Researcher: The target is an SRPBCC family protein from Actinomycetes: MDLNFYRFDLSWTVGHPKEAVFDALVAIDEYPRWWPDYRRVERIDDEAVAIALRSSLPYTLRVTNRFLIRDAPGGHFRLALDGDIAGWIDFAVTDRGDGSTDVHITQECTARKKLLRVFAPVARRAFAHNHALTMRRGHLGLDRLLSTSHQR

The starting design is an 88-residue minibinder: RRRRRRRRVYYYDDDDDDDDFDDDFYDEDEEYERFLNYVLRALARRGVSPPLIRAFASFIRRQIRNFDDGSDAPPAYLAFVRRLLRAR

Predicted structure:
Amino acid sequence: MDLNFYRFDLSWTVGHPKEAVFDALVAIDEYPRWWPDYRRVERIDDEAVAIALRSSLPYTLRVTNRFLIRDAPGGHFRLALDGDIAGWIDFAVTDRGDGSTDVHITQECTARKKLLRVFAPVARRAFAHNHALTMRRGHLGLDRLLSTSHQR
Amino acid sequence: RRRRRRRRVYYYDDDDDDDDFDDDFYDEDEEYERFLNYVLRALARRGVSPPLIRAFASFIRRQIRNFDDGSDAPPAYLAFVRRLLRAR
């Protein structure tokens, strides 16, 4: 078993229309405004950003995200990850038919950051839990963002 | 203050350090120590004895200095961690 390889598979239900959800998710530059774990996002070019990611554990991941798939009509995009982790993350956004949206998120990545690799034998589960906390904050943050934007 | 310039290439090298004023000032040694302390406290909460925690801390500090980027954990370290997590 490669202690540095991770696979994640989760879903969010967001009480807002598919188009609004997709537009928010593809706007990676705006993540720091609503997704607290994204501490900094700097644009590299039209298709890529450099991010500084920090969750509950006391370390920062610096990763480049680059579009591999960008299909707005299909509600689908995938980002290549390179830097402190390497791999990809995928978002598939689907209309539920009741005014809400499902977001299916899958990710496969390998830890490259020395801290993650050195501590993997003792802390792998903590690293995976840290990812889950980041994803929960993203879910709640997105819902809050879209609720305030659509407030009447 | 940590924003000291320890070494400056002579002025003809215009590699500008202005990016050092970004918020991503990164002290790798400090980061490892903060995370190590987090792990040591977690081991203590699990009932690992203080002598074993001290041995682990010493071992990790040596491993960090010798660990190449991209390297997997050495077998001796993996064996140590297995013993550590089994001890209560």

Where do they meet?

Modeller: The binder sits against the target's L57–T60 loop and a mostly helical stretch from K113 to F127, where hydrophobic side chains lie beside lysine and arginine. All structures and binding changes here are computed predictions, not laboratory measurements.

Researcher: Each trial changes the baseline, the best binder so far. First come Y26F, F35G, L36W and D72K. On the target, Y26 hydrogen-bonds to K113, F35 contacts L57, P58, Y59, L115, F119, A123 and F127, L36 touches F119, and D72 pairs with R117. Is predicted binding tighter?

Modeller: No, far weaker, with no reliable pose. Removing a central hydrophobic side chain and reversing a salt bridge's charge are plausible causes, though neither is isolated.

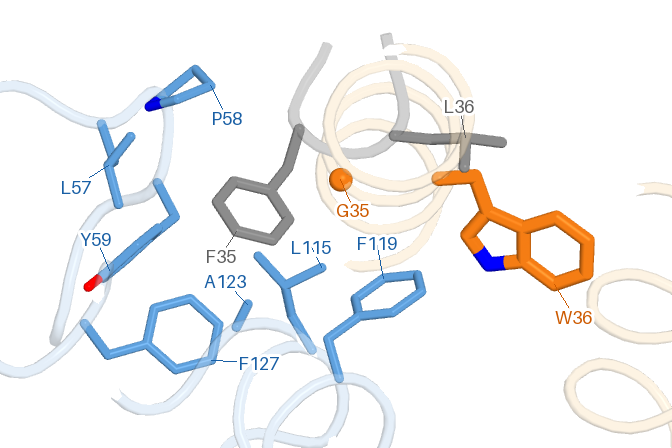
F35G and L36W near target L57, Y59, L115 and F119, with old side chains gray, new ones orange and target residues blue. In every panel, a dashed line is a polar contact in that particular model; only those that persist from model to model count as bonds in the text.

Researcher: R3F replaces an arginine with no steady target contact. Is it predicted to bind less well?

Modeller: No, about as well. The pose shifts, but phenylalanine finds no lasting partner either.

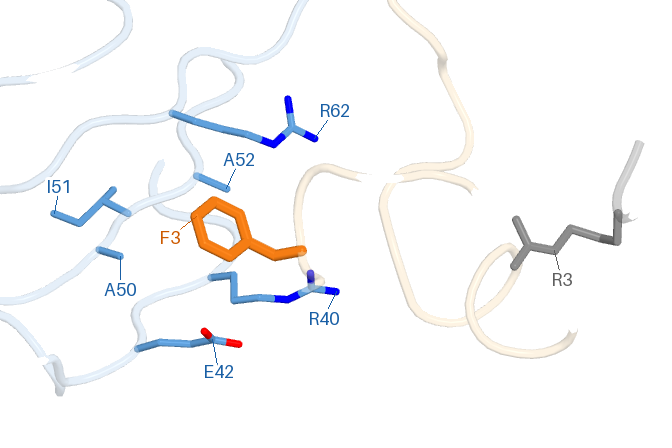
R3F with target R40, E42 and R62, the old binder overlaid on the new pose.

Researcher: D69 has no stable contact, while S71's backbone hydrogen-bonds to target R117. Do D69W and S71M reduce predicted affinity?

Modeller: No, it seems to increase, and both enter the baseline. W69 lies against target K114, R117 and V118 and makes a backbone hydrogen bond to R117. M71 only grazes R117, and binder F67 loses R117 and V118. Tryptophan may help by covering the hydrocarbon stems of the basic residues.

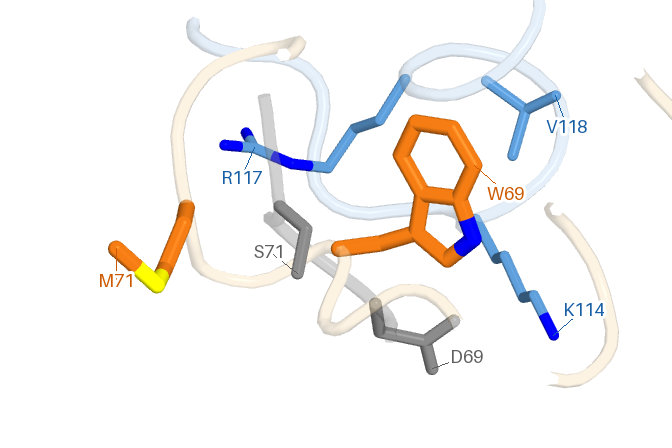
D69W and S71M with target K114, R117 and V118, the old binder overlaid on the new pose.

Researcher: Next are F35Y and V39Y. F35 lies between the target's loop and helix, and V39 touches F119. Does modelled binding tighten?

Modeller: No, it weakens. Y35 keeps the same partners, while Y39 adds packing and a backbone hydrogen bond with target V122. The contacts don't explain the loss; the extra bulk or hydroxyls may fit poorly.

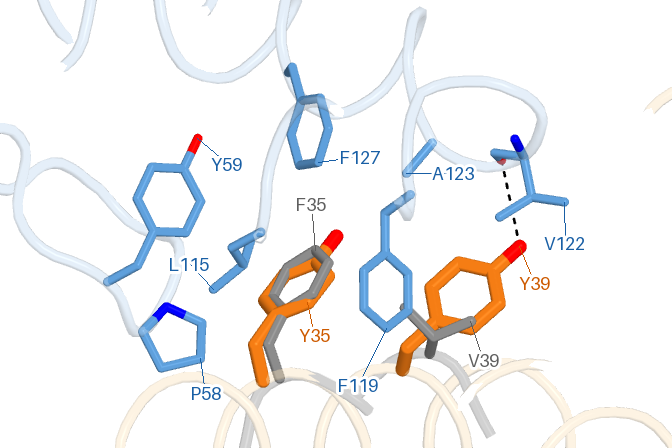
F35Y and V39Y with target Y59, L115, F119 and V122.

Researcher: Consider R3Y and Y77F. R3 is unengaged; Y77 rests on target P121 and hydrogen-bonds to V118's backbone. Is this variant expected to bind less well?

Modeller: Yes, less well. Y3 stays unengaged, and F77 keeps P121 but loses the hydrogen bond. That loss is the likelier cause, despite a new salt bridge from binder D29 to target K114.

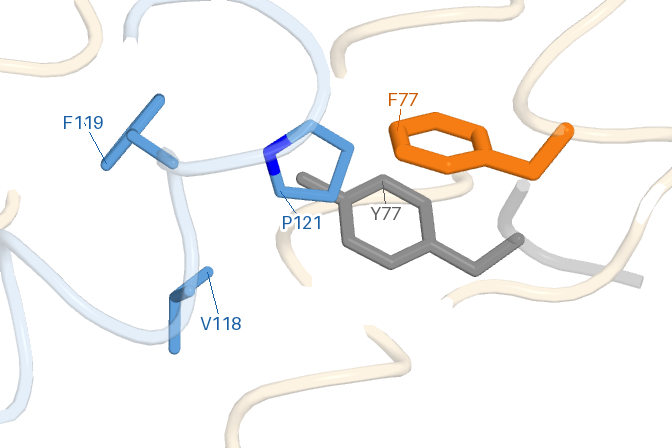
Y77F with target V118, F119 and P121.

Researcher: Now R6H, Y26R, F35I and G70R. R6 is free, Y26 and G70 brush target R62 and R117 respectively, and F35 bridges loop and helix. Does computed affinity fall?

Modeller: No, it seems steady. H6 and R26 have no stable partners. I35 loses target L57 and F127, while R70's backbone bonds to R117, so losses and gains may cancel.

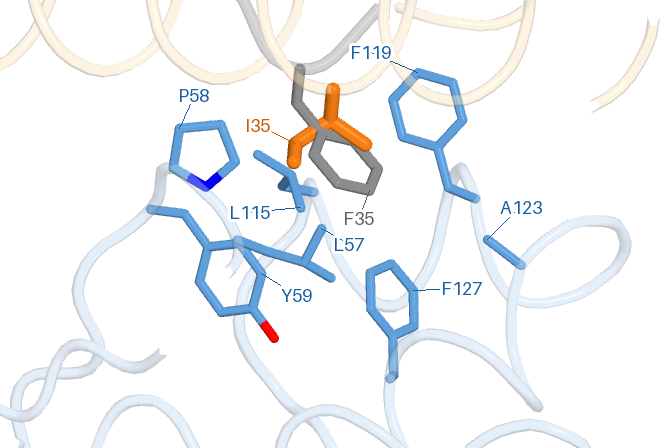
F35I with target L57, Y59, L115, F119 and F127.

Researcher: Y12 has no lasting contact, and Y32 leans on target K114 and L115. Do Y12H and Y32L tighten predicted binding?

Modeller: No, it is essentially unchanged. H12 stays free and L32 keeps both partners, suggesting that an aromatic ring is unnecessary there.

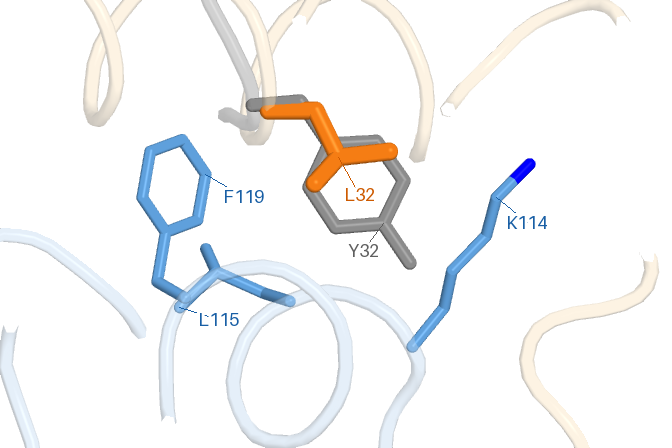
Y32L with target K114, L115 and F119.

Researcher: What about R8K, V9I, Y32W and M71F? R8 and V9 are unengaged, Y32 meets target K114 and L115, and M71 grazes R117. Does the modelled variant bind less well?

Modeller: No, about as well. W32 also reaches target V118 and F119, and F71's backbone bonds to R117. Binder Y38 and I60 lose P58 and V118 respectively, perhaps offsetting those gains.

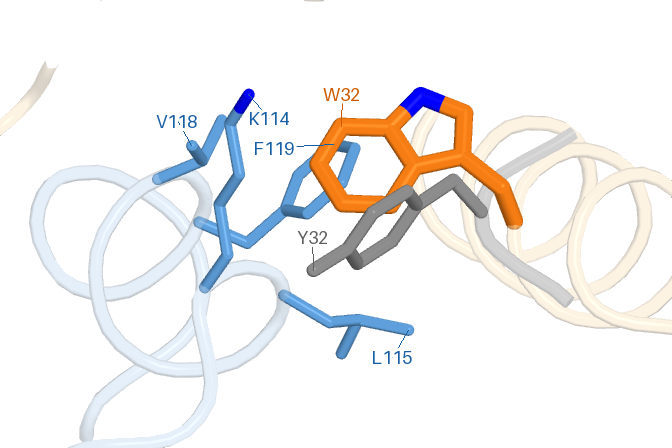
Y32W with target K114, L115, V118 and F119.

Researcher: Take F25L, E31Q, Y32L and F35M. F25 is free, and E31 touches target Y59, bonds to T60's backbone and salt-bridges K113. Y32 and F35 pack as before. Is predicted affinity reduced?

Modeller: No, it seems to rise, and all four are kept. L25 brushes target R54 and T60, Q31 trades the salt bridge for a hydrogen bond, and L32 and M35 retain their partners. Binder V39 gains target V122, while Y38 loses P58. Flexible methionine may settle better between loop and helix, but no single change can be credited.

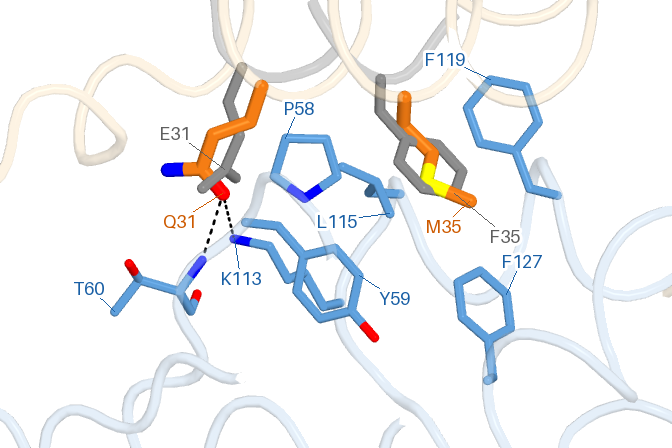
F35M and E31Q with target Y59, T60, K113, L115 and F119.

Researcher: Y26 now has no steady partner. Is Y26F predicted to bind more tightly?

Modeller: No, much the same. F26 is equally unengaged, so the hydroxyl appears dispensable here.

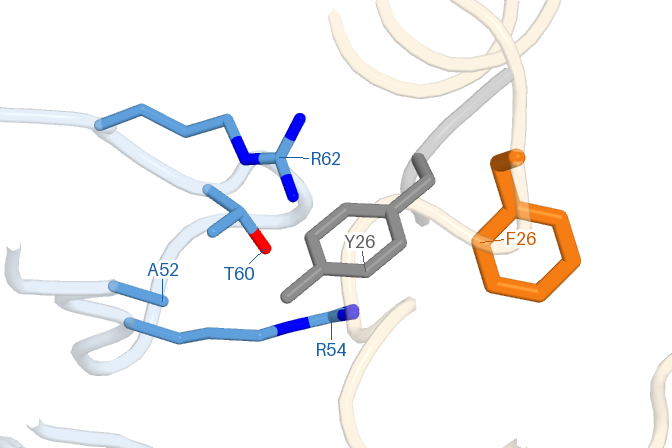
Y26F with target A52, R54, T60 and R62.

Researcher: Then M35F, L36F, W69D and P75D. M35 spans the target's loop and helix, L36 touches F119, W69 covers K114, R117 and V118, and P75 is free. Is expected binding poorer?

Modeller: No, about equal. F35 and F36 keep those partners, while D69 and D75 have none. Binder E28 and D29 gain polar contacts with target K114, possibly compensating for the lost tryptophan.

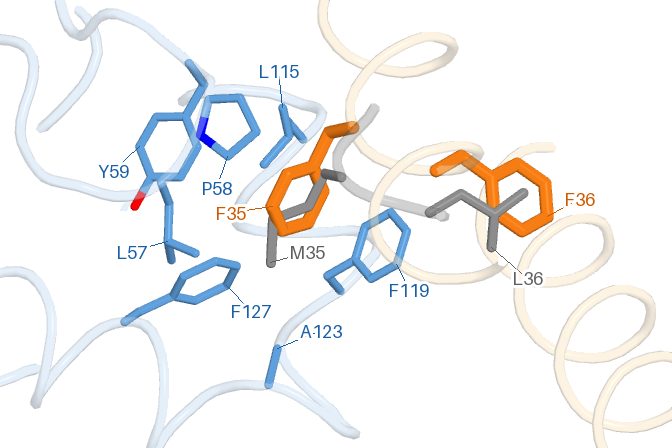
M35F and L36F with target L57, Y59, L115 and F119.

Researcher: Q63, in the binder's second helix, has no stable target contact. Does Q63L lower computed affinity?

Modeller: No, it seems to increase, so L63 joins the baseline. It has no steady contact either, and the shifted pose brings binder R46 near the like-charged target R125. Contacts don't explain the gain; leucine might stabilize the binder's own fold.

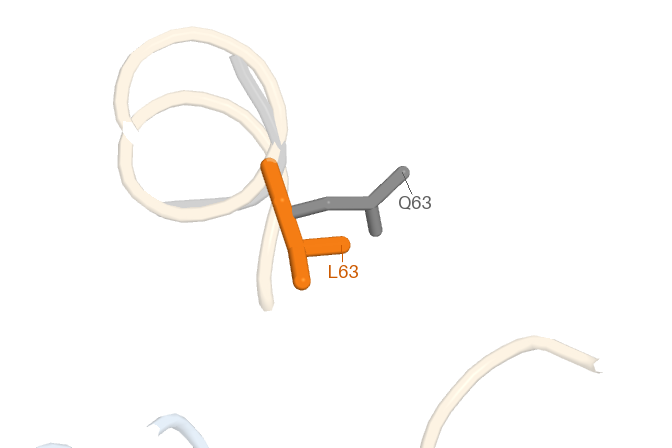
Q63L, with no target residue close enough to draw.

Researcher: Next, L32R, I64L, F67Y and L78S. On the target, L32 touches K114 and L115, I64 meets V118 and bonds to K114 through the backbone, F67 covers K114, R117 and V118, and L78 touches P121. Is modelled binding tighter?

Modeller: No, far weaker. L64 keeps its contacts and Y67 adds hydrogen bonds, but R32 puts positive charge beside K114, and S78 loses P121. Repulsion and lost packing are the likely culprits.

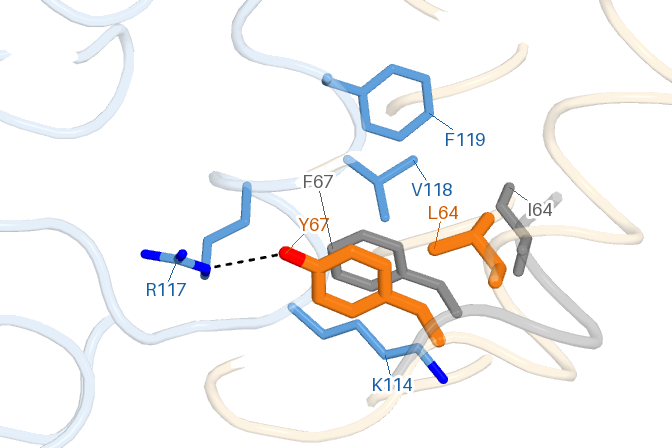
F67Y and I64L with target K114, R117, V118 and F119.

Researcher: With L32 against target K114 and L115, and G70 skimming R117, are L32Q and G70S predicted to bind less well?

Modeller: No, about as well. Q32 keeps only L115, S70's backbone bonds to R117, and binder E28 pairs with target K113. Neutral glutamine presumably avoids the repulsion that arginine meets.

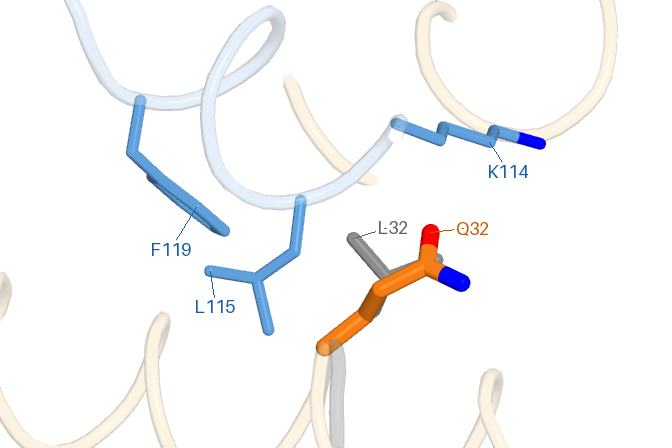
L32Q with target K114, L115 and F119.

Researcher: Now F21V, Y26R, L36I and F67Y. F21 and Y26 graze target R40 and R54 respectively, L36 touches F119, and F67 covers K114, R117 and V118. Does predicted affinity drop?

Modeller: No, it seems steady. V21 brushes target R39, I36 keeps F119, and R26 and Y67 have no stable partners. The contacts leave it unclear why losing F67's packing costs so little.

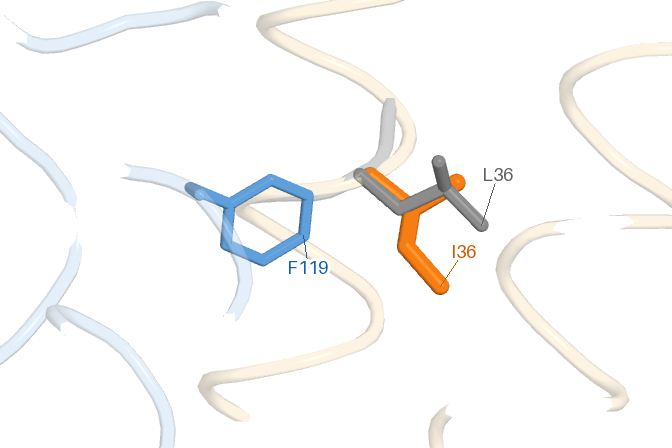
L36I with target F119.

Researcher: Consider D24G, E28Q, V39E and D72F. D24 is free, E28 rests on target K114, V39 on F119 and V122, and D72 salt-bridges R117. Is computed binding tighter?

Modeller: No, far weaker, and no dependable pose emerges. Putting glutamate against a hydrophobic surface and removing the salt bridge could both contribute.

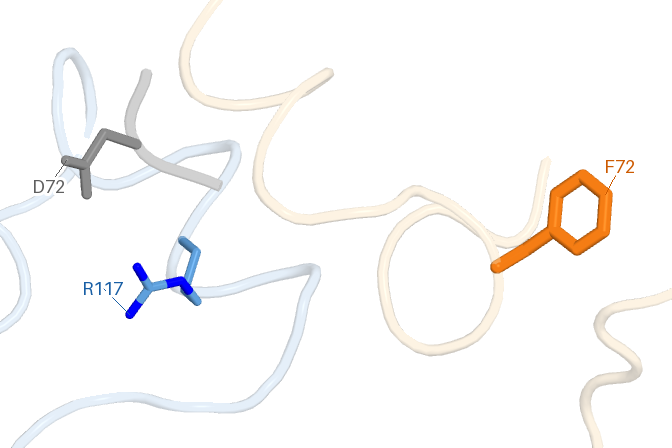
D72F with target R117, the variant overlaid on the earlier design's pose.

Researcher: Which design is best overall?

Modeller: The one carrying F25L, E31Q, Y32L, F35M, Q63L, D69W and S71M: RRRRRRRRVYYYDDDDDDDDFDDDLYDEDEQLERMLNYVLRALARRGVSPPLIRAFASFIRRLIRNFDWGMDAPPAYLAFVRRLLRAR

Its interface is confidently modelled, and its predicted binding is far better than the starting design's.

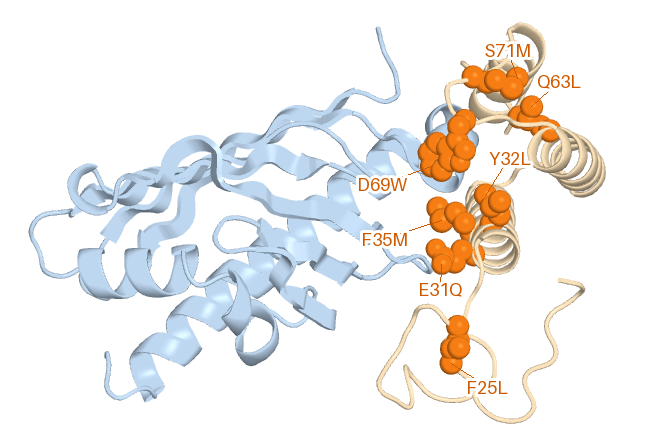
The final complex, target pale blue and binder pale orange, with side chains that differ from the start as orange spheres.

Researcher: What does this target want from a binder?

Modeller: The predictions favor a hydrophobic face on the binder's first helix: methionine or phenylalanine at 35 between the target's loop and helix, a nonpolar residue at 36, and compact valine at 39 against F119 and V122. Binder I60, I64, L78 and V81 extend that packing over target V118, P121 and V122, helped by Y77's hydrogen bond. Leucine is favored at 63, apparently indirectly.

At the target's basic edge, they favor binder Q31 bonding to T60 and K113, an uncharged residue at 32, and D72 opposite R117. Aromatics at 67 and 69 cover K114, though each proves replaceable alongside other changes.

They argue against glycine at 35, bulk or charge at 39, arginine at 32, serine at 78, and losing Y77's hydroxyl or D72's negative charge. Each warning is an inference from changes made together.